The target was pathogenesis-related protein 1 from Mesangiospermae.

Target sequence: MKQRMTTEFCKMLLCSLMMITLGMANARHPDDWLHAHNGIRIQMGLPALAWDDKLADYAKWYANERRGDCRLEHSDTPFGENLAWADYDMKGSEAIQMWIDEVKDYDYNSNTCRVPDMCGHYTQVVWRNTARVGCARVKCHNGNTFFTCNYDPPGNFVGAKPF

Starting binder sequence: QAPGEAILRLPRQSSDEANAELYRAAVDEAVRVARSGEVRRIRFDFDRYRISQELFEAGVAYIRSQPLPGLESLVFLEAR

Here is the predicted structure of the unmutated complex.
Amino acid sequence: MKQRMTTEFCKMLLCSLMMITLGMANARHPDDWLHAHNGIRIQMGLPALAWDDKLADYAKWYANERRGDCRLEHSDTPFGENLAWADYDMKGSEAIQMWIDEVKDYDYNSNTCRVPDMCGHYTQVVWRNTARVGCARVKCHNGNTFFTCNYDPPGNFVGAKPF
Amino acid sequence: QAPGEAILRLPRQSSDEANAELYRAAVDEAVRVARSGEVRRIRFDFDRYRISQELFEAGVAYIRSQPLPGLESLVFLEAR
Repeated sequence: MKQRMTTEFCKMLLCSLMMITLGMANARHPDDWLHAHNGIRIQMGLPALAWDDKLADYAKWYANERRGDCRLEHSDTPFGENLAWADYDMKGSEAIQMWIDEVKDYDYNSNTCRVPDMCGHYTQVVWRNTARVGCARVKCHNGNTFFTCNYDPPGNFVGAKPF
Repeated sequence: QAPGEAILRLPRQSSDEANAELYRAAVDEAVRVARSGEVRRIRFDFDRYRISQELFEAGVAYIRSQPLPGLESLVFLEAR
């Protein structure tokens, strides 16, 4: 019984281990971040995203703005935006995978999440009409990692399904 | 089966005060679970969640101040 509660936490985990060793050296390259998005999109039958240098430049600018305070706060942008913060040298591909794993809680037929409004990272990643992505990763002055991706056209319109 | 990640999902509340209350409770729960020694990562999932930077940092600092022998990392996710 006690272990059942701990086991439920463990069941909610992204499971570990063997796949991590495959990706760690590659996680520092922008193409790895694009491929992380497109892995799920192609699997779902969606058009692949294209990397966009303007979106990447925006993401880089915003990440640099956050270097001093590492504040987990959305920028003022017309683009879609997913954020991640970590107290270690988190790879962008790790963050993207955590966003994608929200699919476990997402019900397409009702367009709802098991935890209300808690699937928005995933739905942006698989937003059919989104065509472009650009991301940036920075090490903040306090040693924490800030990661951001911007999406154009933006997704996650209220009431609309991602595909 | 190894313990690894505790995930605290914080749905957006109706007010900033309620968001702050849920965050404090989630931090306390994360510490409680992580004292088992079975948690290597604590992850907080926000979906358009709002709390002050002061409170956010206080939660991080509190977790880092605790004797949590298995804990290696904290992660926060935020979507729009």

All structures and binding effects below were predicted by computation, and none was measured.

## Step 1: S73R+E78Q

Variant S73R+E78Q was predicted to enhance affinity and became the current lead. On the binder's third strand, R73 kept serine's packing against target Y88 and added a salt bridge to target E94. Q78 retained glutamate's contacts with target L72, H74, L83 and H121, while binder R80 gained a salt bridge to target E81. Adding positive charge and removing negative charge may both have suited this acidic surface.

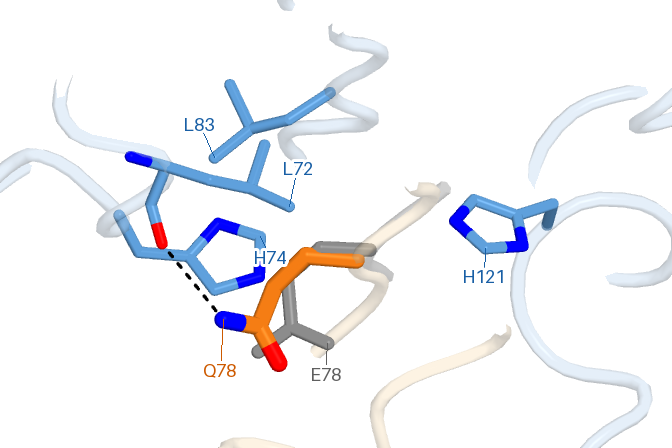
E78Q beside target L72, H74, L83 and H121, with the old side chain gray, the new one orange and target residues blue. The close-ups each come from a single predicted structure, whose polar contacts are dashed; the discussion ignores those that don't recur across predictions.

## Step 2: R73S+A79R

When R73S+A79R was introduced into the current lead, predicted binding declined. R79, on the third strand, added a hydrogen bond to the backbone of target D117. However, target E94 lost its salt bridges with both R73 and R41 of the binder, which may have outweighed that gain.

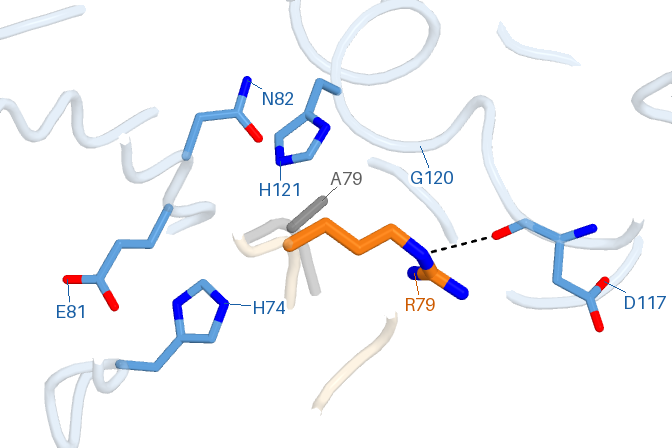
A79R with target H74, D117, G120 and H121.

## Step 3: F46Q+D47S

F46Q+D47S in the binder left modelled binding about as it was, and was not kept. In this loop, Q46 gave up most of phenylalanine's packing on target L72. S47 replaced a like-charge encounter with target D117 by a hydrogen bond to its backbone. The loss and gain may have cancelled.

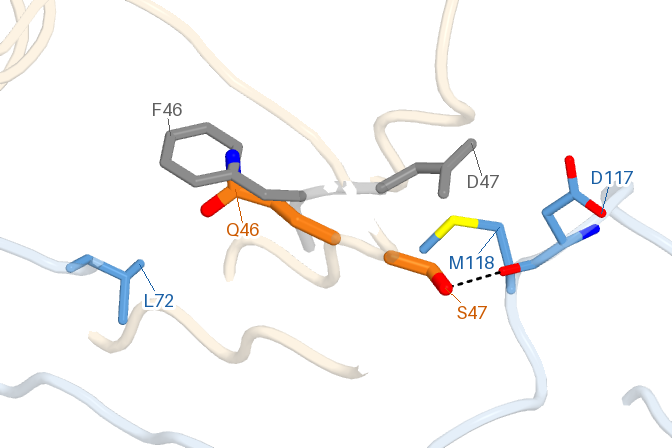
D47S and F46Q near target L72, D117 and M118.

## Step 4: F46M+L77F

Variant F46M+L77F was computed to lower affinity sharply. M46 only grazed target L72. On the third strand, F77 kept leucine's contacts with target A84 and W99 and also reached M98 and H121. Since losing F46 had been tolerated in step 3, a poor fit of the rigid ring at 77 seemed the likelier cause, despite its extra contacts.

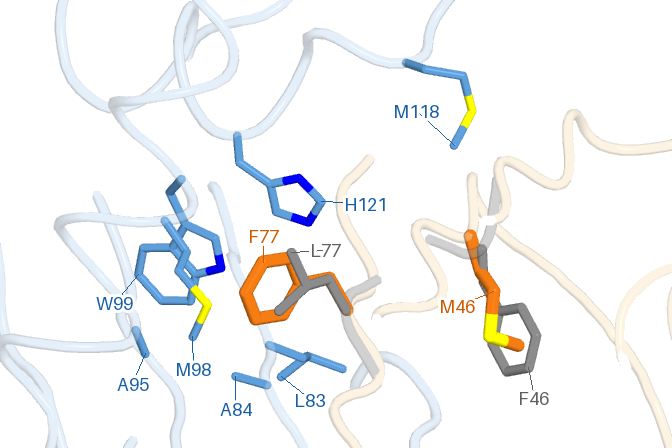
L77F and F46M with target A84, M98, W99, M118 and H121.

## Step 5: D47G+Y49I

With D47G+Y49I, predicted binding improved, and the variant became the current lead. Glycine removed the binder loop's negative charge from beside target D117, plausibly relieving repulsion at the price of some packing. Neither residue at 49 touched the target consistently. Elsewhere, binder P11, R43 and F56 gained packing on target M118, M98 and L72, respectively.

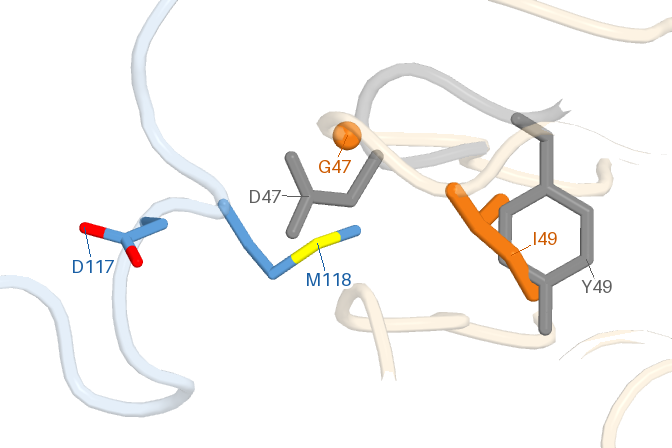
D47G and Y49I with target D117 and M118.

## Step 6: E57Y+R80Y

E57Y+R80Y weakened predicted binding. On the binder's second helix, Y57 turned a marginal position into one that packed on target W85 and hydrogen-bonded to W85, N142 and the C70 backbone. At the binder's C-terminus, Y80 lost arginine's salt bridge to target E81, hydrogen bond to S75 and packing on H74. The new helix contacts apparently did not compensate.

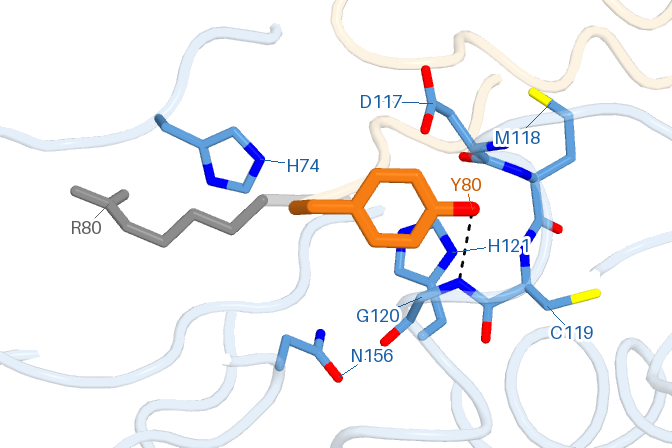
R80Y with target H74, G120, H121 and N156.

## Step 7: L74Y+L77I

Variant L74Y+L77I was predicted to reduce affinity greatly. Y74 preserved the third strand's backbone pairing with target D87 and added packing on W85, but binder R64 lost its salt bridge to D87. I77 stayed on target A84 and W99 while trading M98 for H121. The bulkier tyrosine or isoleucine's branch near the backbone may have fitted poorly.

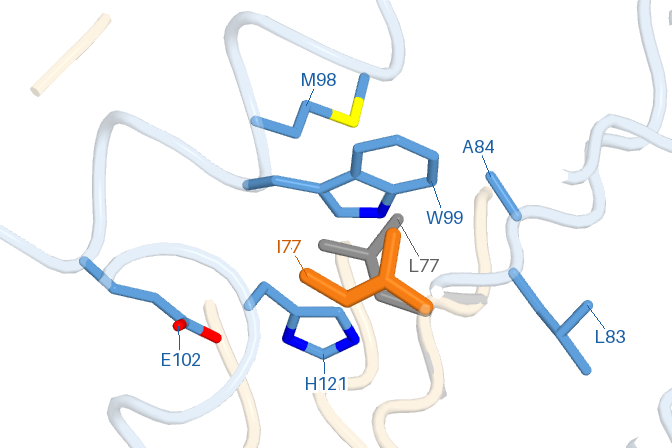
L77I among target A84, M98, W99 and H121.

## Step 8: R43Y+R80F

Once R43Y+R80F was introduced, computed binding fell steeply. On the second strand, Y43 lost arginine's packing on target M98. F80 still lay against target H74 and gained a backbone hydrogen bond with E81, but its ring could neither form the E81 salt bridge nor hydrogen-bond to S75. Removing two positive charges opposite an acidic surface may have contributed.

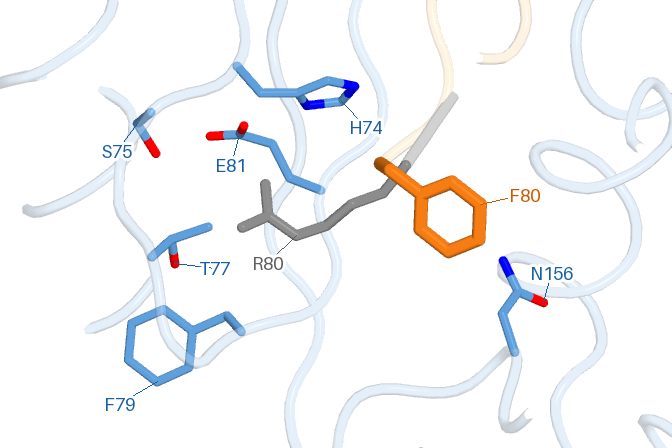
R80F with target H74, S75 and E81.

## Step 9: R73I+L77A

R73I+L77A in the binder greatly weakened modelled binding. I73 left target Y88 and took over binder L74's backbone bonds to target D87. A77 left target A84, M98 and W99 for L72 and L83, the usual partners of binder Q78. The third strand thus appeared to slip by one residue, perhaps because alanine was too small to anchor it.

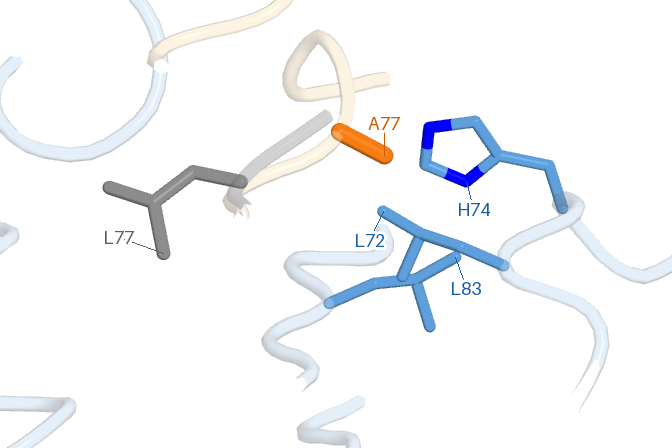
L77A with target L72, H74 and L83, the old binder laid onto the new pose.

## Step 10: G47V+R80S

Variant G47V+R80S was predicted to lower affinity. V47 added loop packing on target M118. S80 exchanged the salt bridge to target E81 for hydrogen bonds to its backbone and lost the bond to S75. Binder R43 and L77 also both lost contact with target M98, so the cost may have been spread across the interface.

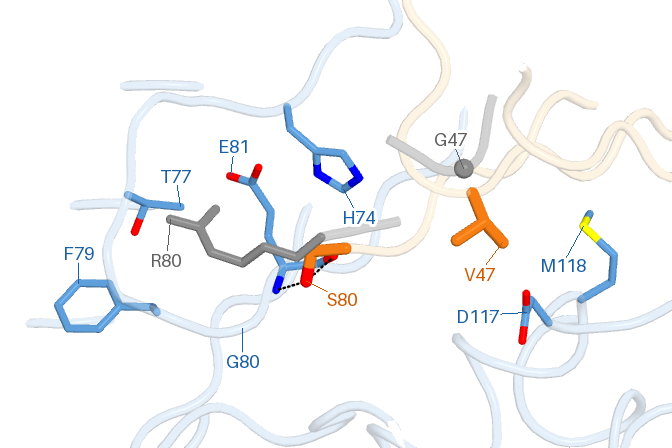
R80S and G47V with target H74, E81, D117 and M118.

## Step 11: Q53R+R64T

When Q53R+R64T was placed in the current lead's second helix, predicted binding declined. R53 packed on target R71 as glutamine had, but brought like charges together. T64 was apparently too short to reach the target, losing arginine's salt bridge to D87 and hydrogen bond to N144.

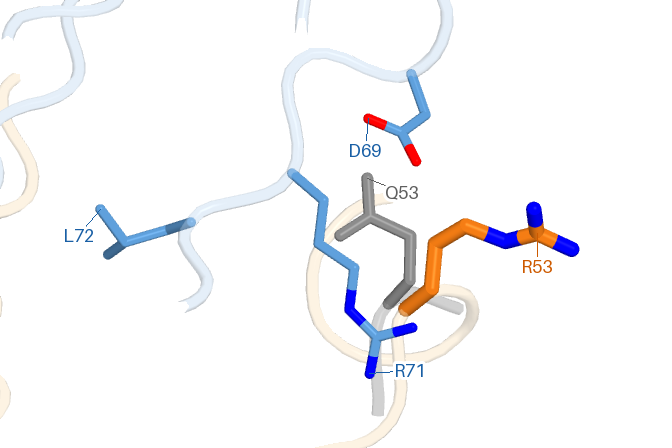
Q53R near target D69, R71 and L72.

## Step 12: P11R+R73S

P11R+R73S weakened computed binding by a wide margin. Binder loop residue P11 had rested on target V115 and M118, whereas R11 touched P116 instead. S73 still packed on target Y88, and this lead's R73 had shown no E94 salt bridge to lose. Giving up proline's rigidity and nonpolar contacts may have mattered, although R73S had also been part of the decline in step 2.

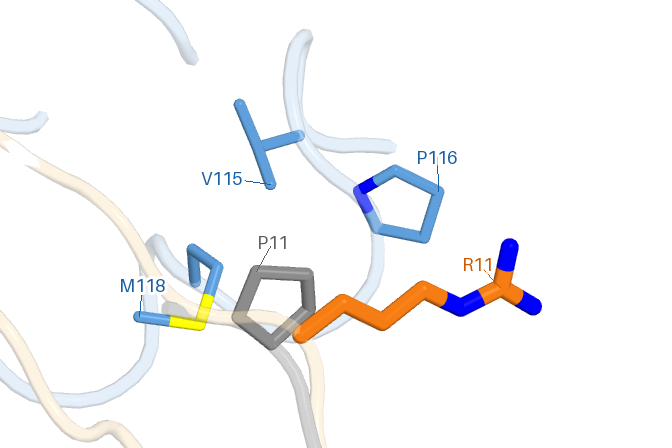
P11R with target V115, P116 and M118.

## Step 13: R9A+F56V

Variant R9A+F56V was modelled as strongly affinity-lowering. On the first strand, A9 still touched target V115 and M118 but lost the salt bridge to D105, along with a like-charge contact with R114. On the second helix, V56 no longer reached target L72 and W85, which phenylalanine had covered. New salt bridges from binder R12 and R43 evidently did not offset these losses.

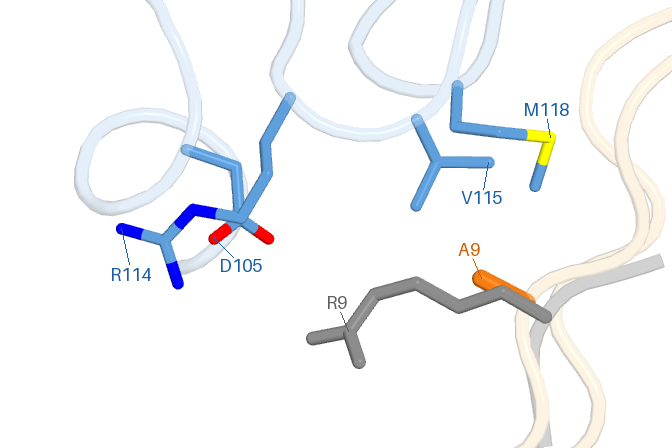
R9A with target D105, R114, V115 and M118.

## Step 14: V75F+A79T

With V75F+A79T on the third strand, predicted binding dropped sharply. F75 kept valine's packing on target Y88 and M98 and added A86 and M90. T79 kept alanine's contacts and added a hydrogen bond to target N82. These gains did not explain the result, though strain from a larger side chain was possible.

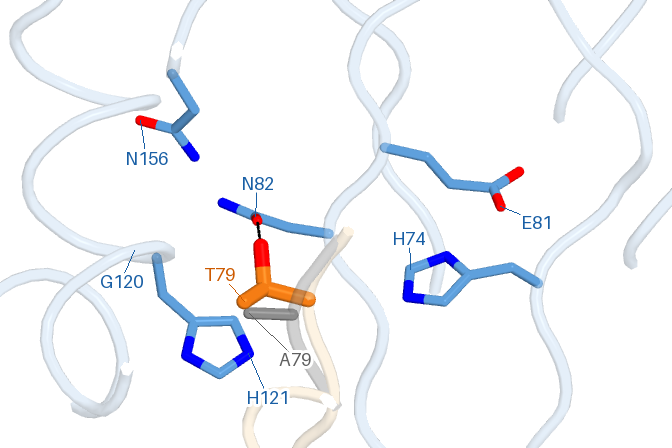
A79T with target H74, N82, G120 and H121, the old binder laid onto the new pose.

## Step 15: Q1I+L74Q

Q1I+L74Q in the binder weakened predicted binding. The N-terminal residue lost only a glancing contact with target K104. Q74 retained the strand's bonds to target D87 and added a side-chain hydrogen bond to it. The contacts offered no clear explanation, although a polar group may have been costly where leucine had packed.

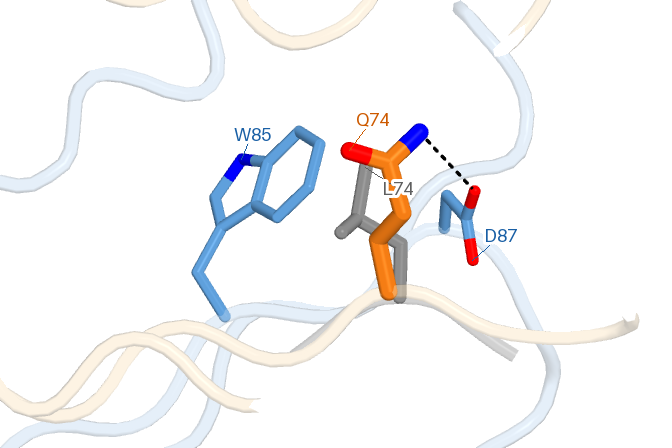
L74Q beside target W85 and D87.

## Step 16: R64K+A79F

Variant R64K+A79F was predicted to enhance affinity and became the current lead. K64 lost the hydrogen bond to target N144 but, unlike threonine earlier, preserved the D87 salt bridge. F79 gave up a backbone hydrogen bond to target H121 while extending alanine's packing on G120 and H121 to M118. A flat, nonpolar ring plausibly suited this patch. Binder R48 also gained a salt bridge to target D117, and binder L77 reached H121.

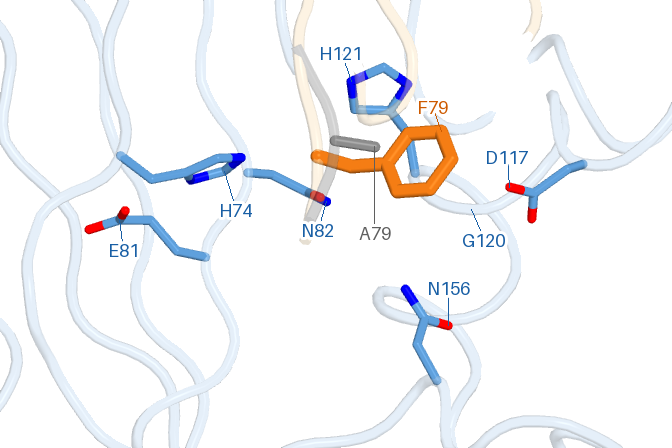
A79F with target H74, D117, G120 and H121.

## Step 17: Q78M+R80S

When Q78M+R80S was introduced, predicted binding held roughly steady, and the current lead was retained. M78 reproduced glutamine's contacts with target L72, H74, L83 and H121. S80 lost the target E81 salt bridge and the H74 and S75 contacts, but kept backbone bonds to E81 and N156. R80 therefore appeared dispensable here, unless methionine masked its loss.

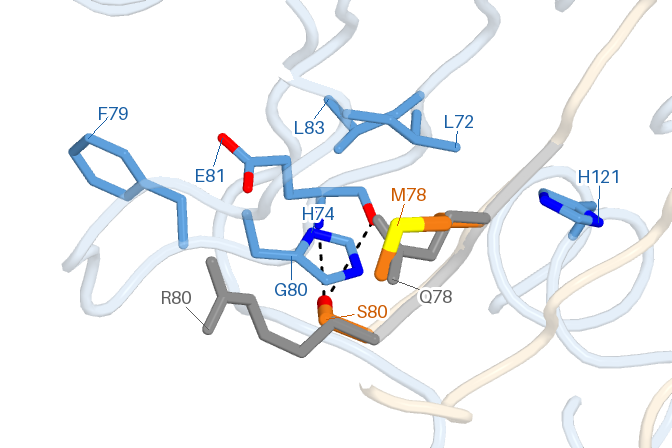
Q78M and R80S with target L72, H74, E81, L83 and H121.

## Step 18: R9V+F76I

R9V+F76I weakened modelled binding. Like alanine before it, V9 kept packing on target V115 and M118 but lost the D105 salt bridge. On the third strand, I76 retained backbone pairing with target W85 and packing on L72 and W85, though it may have covered them less well than an aromatic ring.

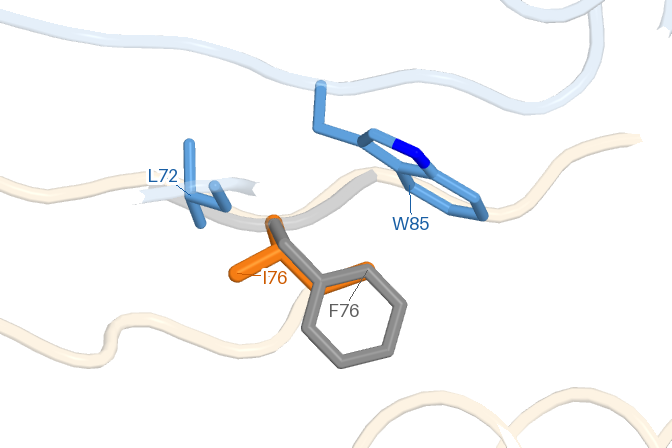
F76I with target L72 and W85, the old binder laid onto the new pose.

## What the predictions favored

The best design came from step 16 and carried D47G+Y49I+R64K+S73R+E78Q+A79F. It had a confidently modelled interface and was predicted to bind far better than the starting binder.

Final binder sequence: QAPGEAILRLPRQSSDEANAELYRAAVDEAVRVARSGEVRRIRFDFGRIRISQELFEAGVAYIKSQPLPGLERLVFLQFR

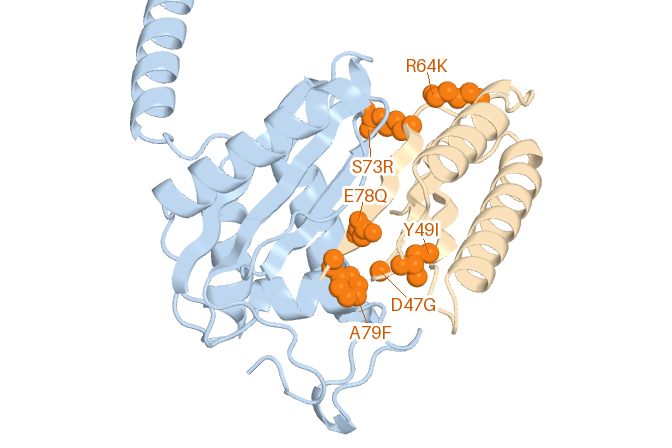
The final complex, with the target pale blue, the binder pale orange and side chains that differ from the start as orange spheres.

Substitutions were always tested in pairs, so preferences at single positions remained inferences. The predictions favored a binder strand that paired through L74, F76 and Q78 with the backbone of target D87, W85 and L83. Along it, they favored leucine at 74, valine at 75 and especially leucine at 77, against target A84, M98 and W99. Aromatic rings suited binder 56 and 76, over target L72 and W85, and 79, over target M118, G120 and H121. Position 78 accepted neutral glutamine or methionine, and proline at 11 suited target V115 and M118.

Around this core, the predictions favored long, positive binder side chains facing target acids: 9 toward D105, 64 toward D87 and 73 toward E94, with R80 toward E81 less consistently needed. They argued against an acid at binder 47 beside target D117, aromatics at 74, 75, 77 or 80, and shrinking 56, 64 or 77. Extra contacts alone were a poor guide, as several variants gained them and were still predicted to bind worse.